# Fitting a minibinder to the sheet of AKJ09_00274

A leucine ends the chain of UPF0311 protein AKJ09_00274, the bacterial target considered here. It lies just past a beta strand whose backbone is open for pairing, beside a sheet face that mixes hydrophobic and charged side chains. All structures and binding outcomes below come from calculation, and none has been measured.

Target sequence: MTLQVGVAPIQTIGAVPTGTRRTAPITGGRFEGPRLRGKVLPGGSTDWQRLRSDGVLEMDLHVTLETDDGALITLTSFGLRHGPPEVMAALARGETVDPASYYFRTTPRFTTGAPKYAFLNRLLAVATGDRRPDGPIYTVHEIL

Starting binder, 81 residues: SLDEEMAALVEEAVRRAEAADGNATLRTRDYGSDDPNDVSPKRLGRDFPEFLRRLLEHHRRSDDDRKREYIAFVKFVLAFI

A model of the two together, with the target as the first chain:
Amino acid sequence: MTLQVGVAPIQTIGAVPTGTRRTAPITGGRFEGPRLRGKVLPGGSTDWQRLRSDGVLEMDLHVTLETDDGALITLTSFGLRHGPPEVMAALARGETVDPASYYFRTTPRFTTGAPKYAFLNRLLAVATGDRRPDGPIYTVHEIL
Amino acid sequence: SLDEEMAALVEEAVRRAEAADGNATLRTRDYGSDDPNDVSPKRLGRDFPEFLRRLLEHHRRSDDDRKREYIAFVKFVLAFI
Repeated sequence: MTLQVGVAPIQTIGAVPTGTRRTAPITGGRFEGPRLRGKVLPGGSTDWQRLRSDGVLEMDLHVTLETDDGALITLTSFGLRHGPPEVMAALARGETVDPASYYFRTTPRFTTGAPKYAFLNRLLAVATGDRRPDGPIYTVHEIL
Repeated sequence: SLDEEMAALVEEAVRRAEAADGNATLRTRDYGSDDPNDVSPKRLGRDFPEFLRRLLEHHRRSDDDRKREYIAFVKFVLAFI
């Protein structure tokens, strides 16, 4: 399943006891998979980030999804992004970077009360990320 | 405690992943697929022990529901490595 997320400019809260706090507000997006497809809802969706002193970005993504047939699904996902300083600087400048040159991995969880999609409540997943200038693209795999 | 269970499981998963030297795999399929033949092995890689440790550091500061989700993930990993 592919999940494309649009992001607004990063909101930097600044230095807190656990690192540099920042948020990436979600502006929308789409998901497309074998048995589910739809849009990312912008209202109330965000990525709570912490930039550690060792250069690791911790991402705590909270999203509401709506399927094309109107079901609501919550997505929560924790992930890490890091890489060589020159690669991370290129990402920060909004350049296109080969996703194989850095580490971007997440553990997404999908939850819903909609009976058609209730099978999602019993699945575990992992994802790889591709950080593009307009927002990340996640490729989501079910763990068997 | 929940934190003690979480740390113990992660330490064992890290130990096994390090011993595998990047060669441990998970069986995966396209998310949402119902095709029983859609099975793709994914190598965890040499960075996976560090991924687990950094997730542990994060979840020490998480609420209990998030900790239980991470414990379920680590237990699943332990079943295959």

The binder pairs its first strand with the target's edge strand and lays its second and third helices across the sheet. Each round compares a variant with the parent, the best design so far.

## The strand edge and the second helix

Round 1 makes the swap D47G, and predicted binding is unchanged. In the second helix, binder D47 rests against target Y103, which glycine hardly reaches. That contact seems to contribute little, and the parent stays.

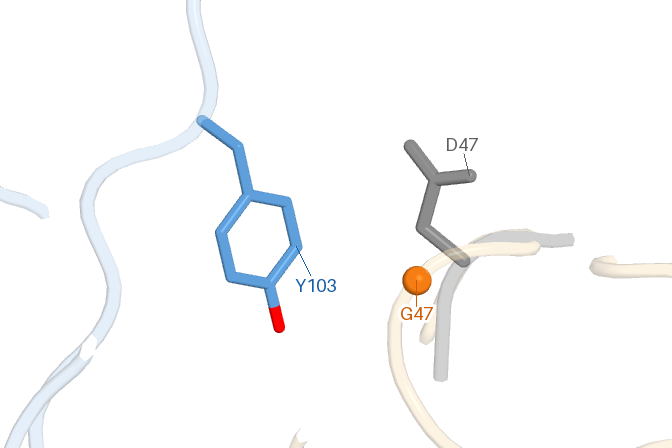
Binder D47G beside target Y103, with the old side chain in gray, the new residue in orange and the target's residues in blue. Each close-up shows one of several predicted models, with close polar atoms joined by dashes; some don't hold up in repeat predictions, and the text doesn't count them.

In round 2, D30Y is strongly disfavored by the calculation. Binder D30, in the first strand, hydrogen-bonds to the backbone of target M1 and lies against target P34. The variant cannot be placed reliably, but a bulky ring plausibly fits badly where a short carboxylate meets the backbone.

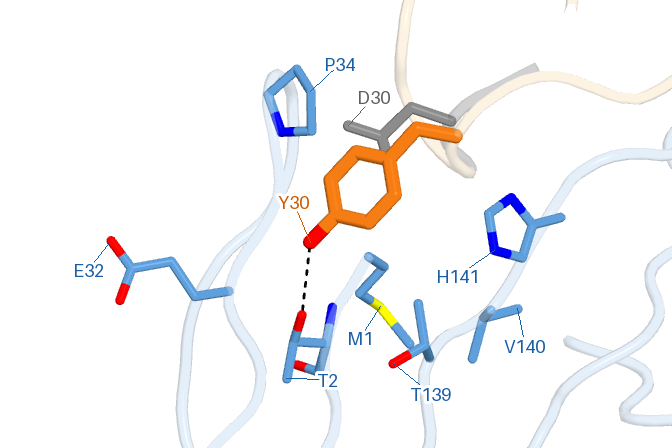
Binder D30Y among target residues including M1, P34, V140 and H141.

Round 3 combines V39I/F51I, and predicted binding is sharply reduced. Binder V39 reaches target L144 from a loop, while binder F51, in the second helix, covers target L80, Y103, R105 and T107. Isoleucine might fit poorly at either site, but the modelled complex is uncertain and neither swap is isolated.

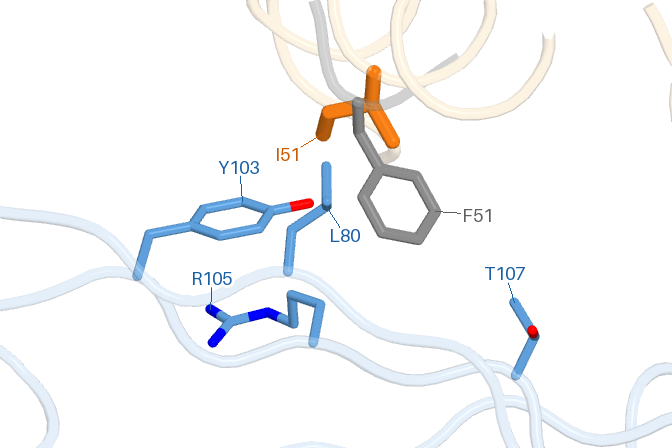
Binder F51I with target L80, Y103, R105 and T107.

Y31V, in round 4, is expected to make little difference. Just past the first strand, binder Y31 pairs its backbone with target V140 and reaches a hydrophobic patch including target F110, L120 and L123. Valine still touches target F110, V140, H141 and E142 but gives up the other interactions. The contacts do not explain why this costs so little, and Y31 stays.

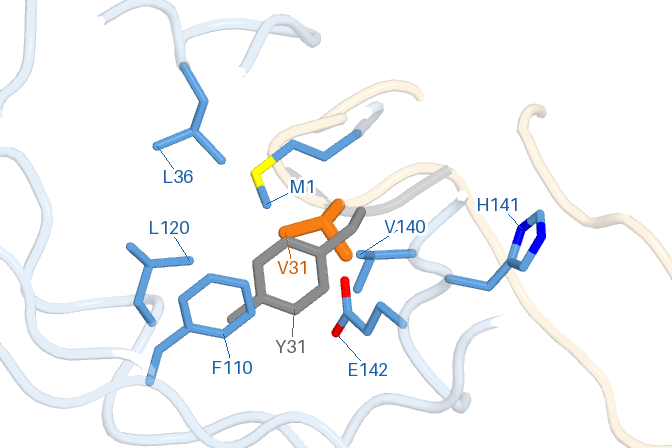
Binder Y31V with target M1, L36, F110, L120 and V140 to E142.

Round 5 brings D38I/R61W, which is expected to hurt. Binder D38, in a loop, only grazes target L144. Binder R61, in the second helix, forms a salt bridge with target E58 while lying near the like charge of target R50. Both swaps trade charge for hydrophobic bulk, and with no dependable model of the variant the cause remains open.

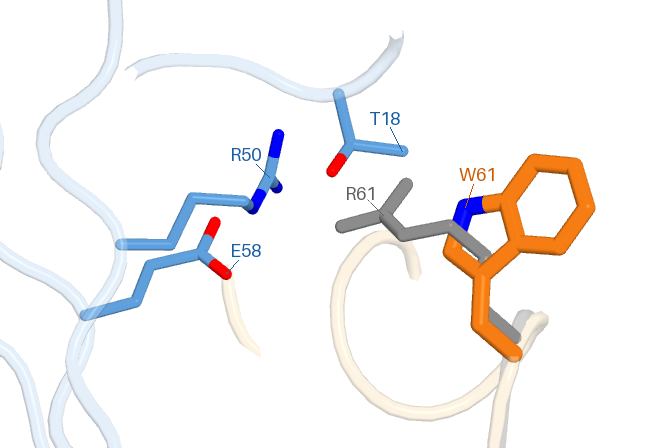
Binder R61W, with the variant overlaid on the parent's pose, near target T18, R50 and E58.

With H58R in round 6, predicted binding is reduced. Binder H58, in the second helix, rests on target F78. A compact side chain may suit that aromatic surface better than a long, charged one, although where the arginine would sit is unclear. The starting design remains the parent.

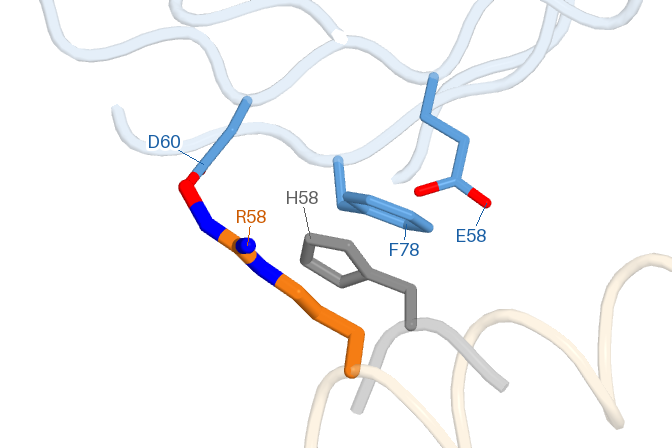
Binder H58R with target E58, D60 and F78.

## The sheet face and its border

Round 7 introduces K42F, and predicted binding is improved. In the second strand, binder K42 makes only glancing contact with target H141. Phenylalanine settles against target R105, V126, A127, T128 and H141, probably burying surface that the flexible lysine leaves open. This apparently outweighs the loss of salt bridges from binder R29 to target E142 and from binder R61 to target E58. F42 is carried forward.

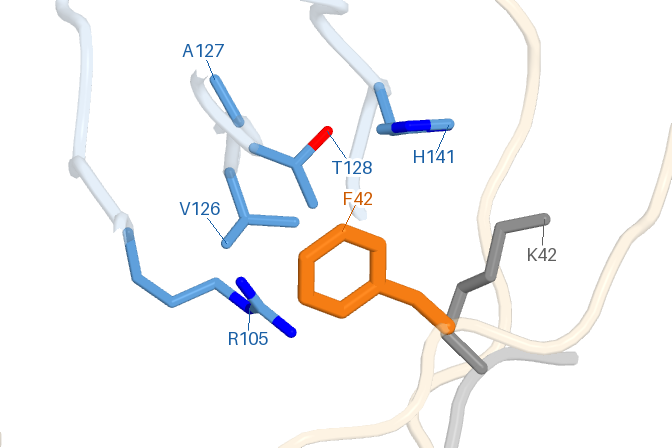
Binder K42F with target R105, V126, A127, T128 and H141.

In round 8, D47G/R54A is strongly favored by the calculation. Binder G47 largely withdraws from target H82 and Y103. In the same helix, binder R54 bridges to target E58 but presses against positively charged target R52, whereas alanine touches only target F78 and L80. Backbone hydrogen bonds also appear from binder R43 to target R105 and from binder L44 to target Y103.

Less bulk and less repulsion may let the binder sit closer. The neutral result for D47G alone points toward R54A, but it comes from a different parent, so the swaps may cooperate. Both are kept.

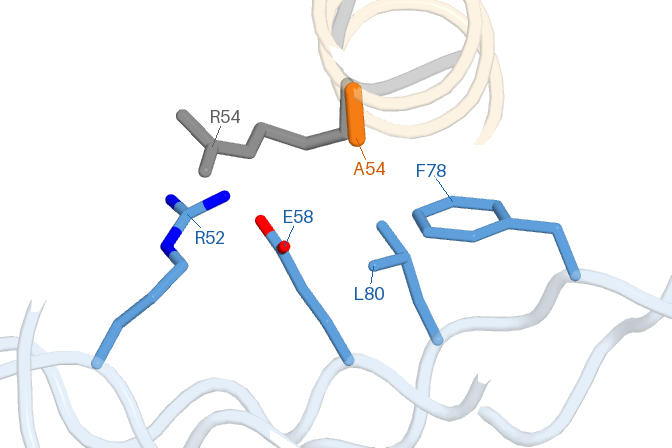
Binder R54A with target R52, E58, F78 and L80.

Round 9, R27L/T28H, is disfavored. In the binder's first strand, position 27 keeps its backbone pairing with target L144, while H28 gains a hydrogen bond to target H141 and loses threonine's contact with target E142. Binder F42 slips off target R105 and A127, and binder R43 loses its bond to target R105. The new hydrogen bond may not repay this disturbance, and neither swap is kept.

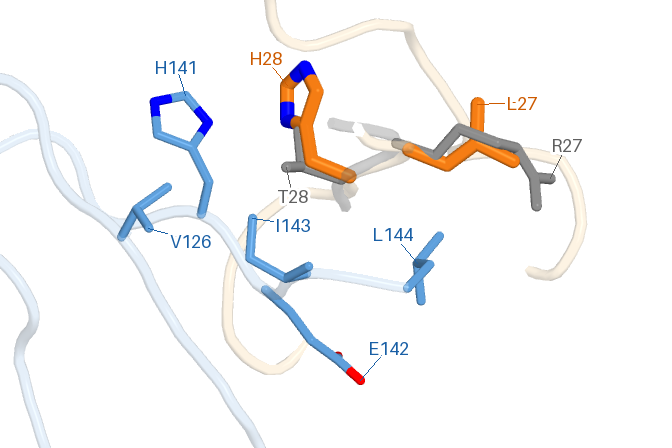
Binder R27L/T28H with target V126 and H141 to L144.

## The third helix and the target's tail

F80N, in round 10, is expected to help. Binder F80, near the end of the third helix, scarcely meets target L144, whereas asparagine hydrogen-bonds to that residue's backbone. A small polar group seems a better partner for the chain end than a mostly idle ring. N80 joins the parent.

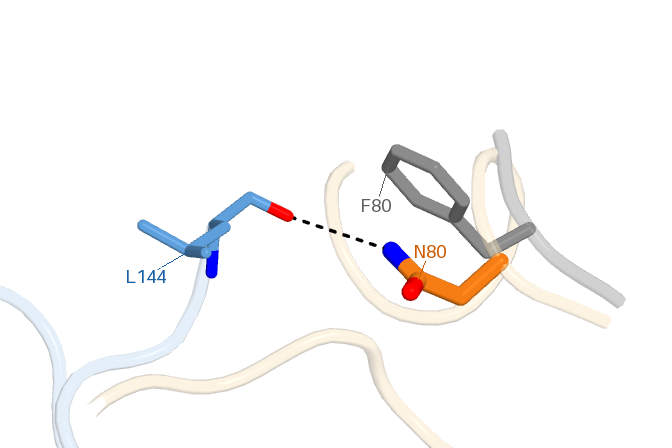
Binder F80N beside target L144.

Round 11 makes E69D, leaving predicted binding about the same. Either acid at this third-helix position forms a salt bridge with target R109, and aspartate also touches target L124. Shortening the side chain appears harmless here, and the parent keeps E69.

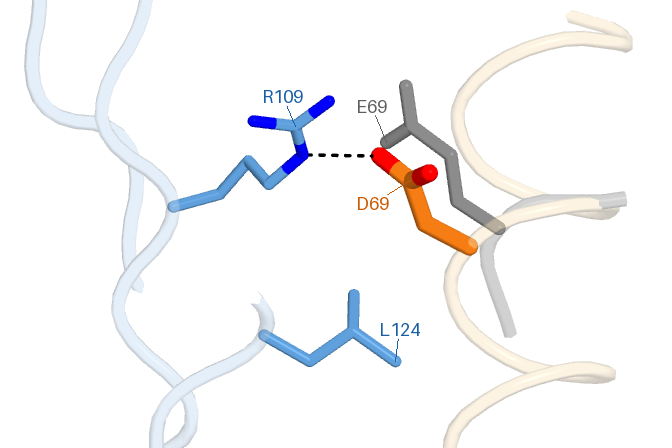
Binder E69D with target R109 and L124.

R27Q/L55M, in round 12, is neither favored nor disfavored. Binder Q27 preserves the pairing with target L144, which runs through the backbone. In the second helix, binder M55 keeps leucine's contact with target F78 and extends to target T107. A salt bridge forms between binder R66 and target D60 as another breaks between binder E69 and target R109, perhaps an even trade. The parent stands.

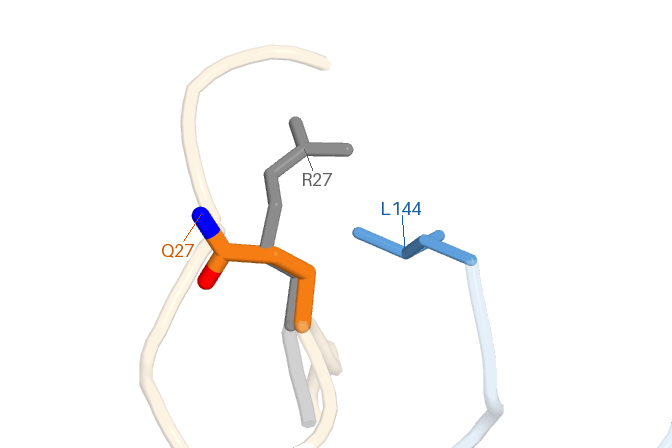
Binder R27Q beside target L144.

Round 13 pairs E69H/A72W, and predicted binding is improved. Binder H69 hydrogen-bonds to target R109 in place of the old salt bridge, which binder D65 now supplies, while binder R66 bridges to target D60. One turn along, binder A72 hardly reaches target L124, but tryptophan spreads over target R122, L123 and L124. The rearranged polar contacts, the added cover or both could be responsible, and both swaps go forward.

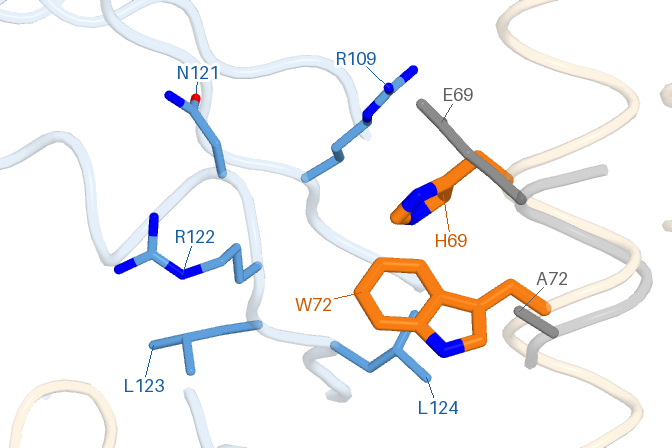
Binder E69H/A72W with target R109 and N121 to L124.

In round 14, W72A/F76A leaves predicted binding essentially unchanged. Binder A72 retains contact only with target L124. Binder F76 lies against target L124, I143 and L144, and alanine gives up nearly all of that. The contacts do not account for this tolerance, which cautions against crediting tryptophan alone for round 13. The parent retains both rings.

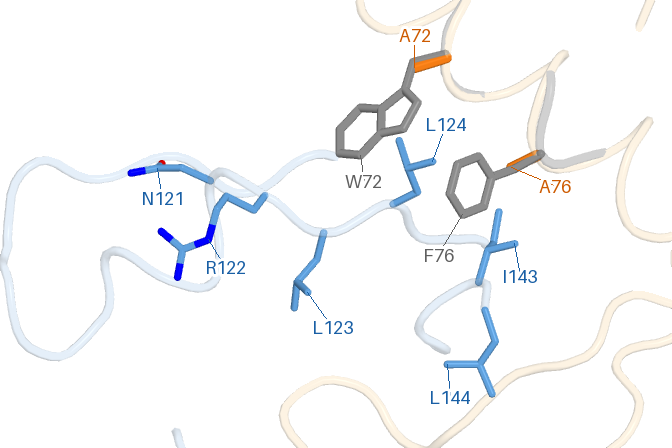
Binder W72A/F76A with target N121 to L124, I143 and L144.

## The central patch and the paired strand

Round 15, H58I, is neutral in the calculation. Isoleucine touches target D60 and F78 just as binder H58 does. Together with round 6, this suggests that the position accepts a compact, uncharged side chain without requiring a ring. H58 stays.

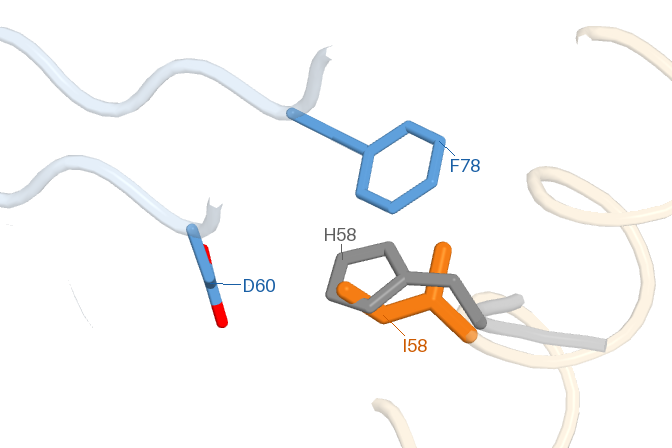
Binder H58I with target D60 and F78.

With F51S/F73Y in round 16, predicted binding is about unchanged. Binder F51 spans target F78 to L80, Y103 and R105 to T107. Serine replaces that packing with a hydrogen bond to target Y103, and binder E50 now meets target L80, possibly compensating. In the third helix, binder Y73 keeps phenylalanine's contacts with target T107 and I143. Neither swap is adopted, but the result makes loss of the F51 ring an incomplete explanation for round 3.

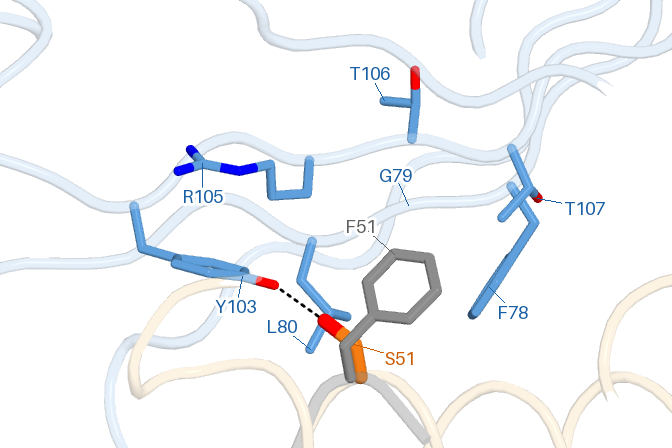
Binder F51S with target F78 to L80, Y103 and R105 to T107.

Round 17 makes R29Y, which is expected to hurt greatly. Like arginine, binder Y29 pairs its backbone with target E142 and touches target L144, and it adds packing against target E142. However, binder D30 loses target M1 and P34, and binder Y31 loses target F110. The ring probably displaces the end of the strand, and the parent keeps R29.

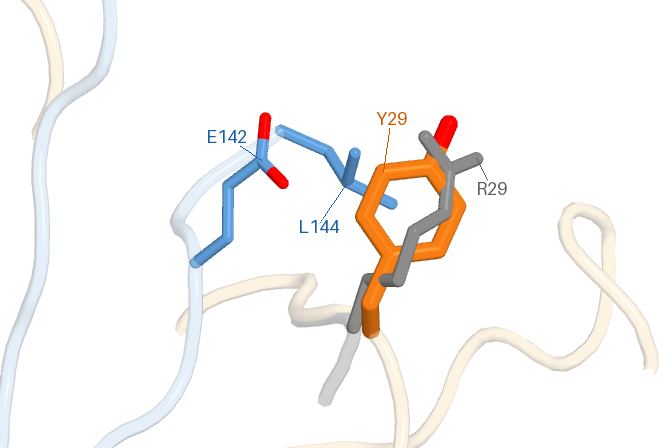
Binder R29Y with target E142 and L144.

## The whole interface

The best design is the parent from round 13, carrying K42F/D47G/R54A/E69H/A72W/F80N. Its predicted binding is much better than that of the start, and its interface is modelled with confidence.

Its sequence: SLDEEMAALVEEAVRRAEAADGNATLRTRDYGSDDPNDVSPFRLGRGFPEFLRALLEHHRRSDDDRKRHYIWFVKFVLANI

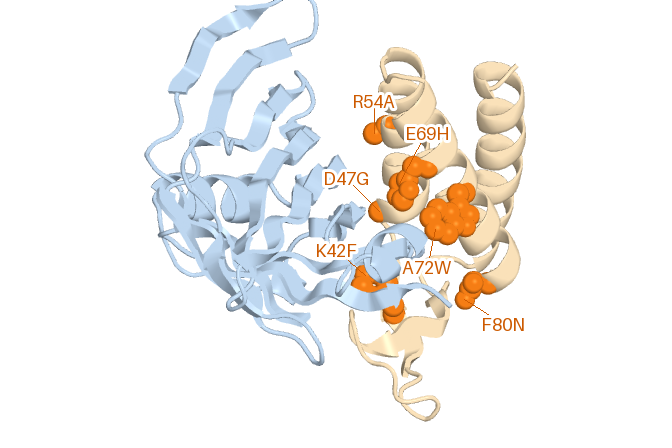
The whole complex, with the target in pale blue, the binder in pale orange and side chains that differ from the start as orange spheres.

The predictions favor a binder that pairs the backbone of positions 27, 29 and 31 with target L144, E142 and V140. Along this edge they prefer binder R29 and D30, and strongly disfavor tyrosine at either. On the sheet face they favor an aromatic ring at binder position 42, against target R105, V126 and H141, and small residues at binder positions 47 and 54 together. In the third helix they favor a hydrogen-bonding side chain at position 80, and H69 with W72 as a pair.

Broad contact does not always mean a strict requirement: binder Y31, F51, W72 and F76 each shrink in some variant at little predicted cost. Besides tyrosine at positions 29 and 30, the calculations advise against arginine at binder position 58, where a compact, uncharged residue seems to suit target F78, and against the combinations V39I/F51I, D38I/R61W and R27L/T28H.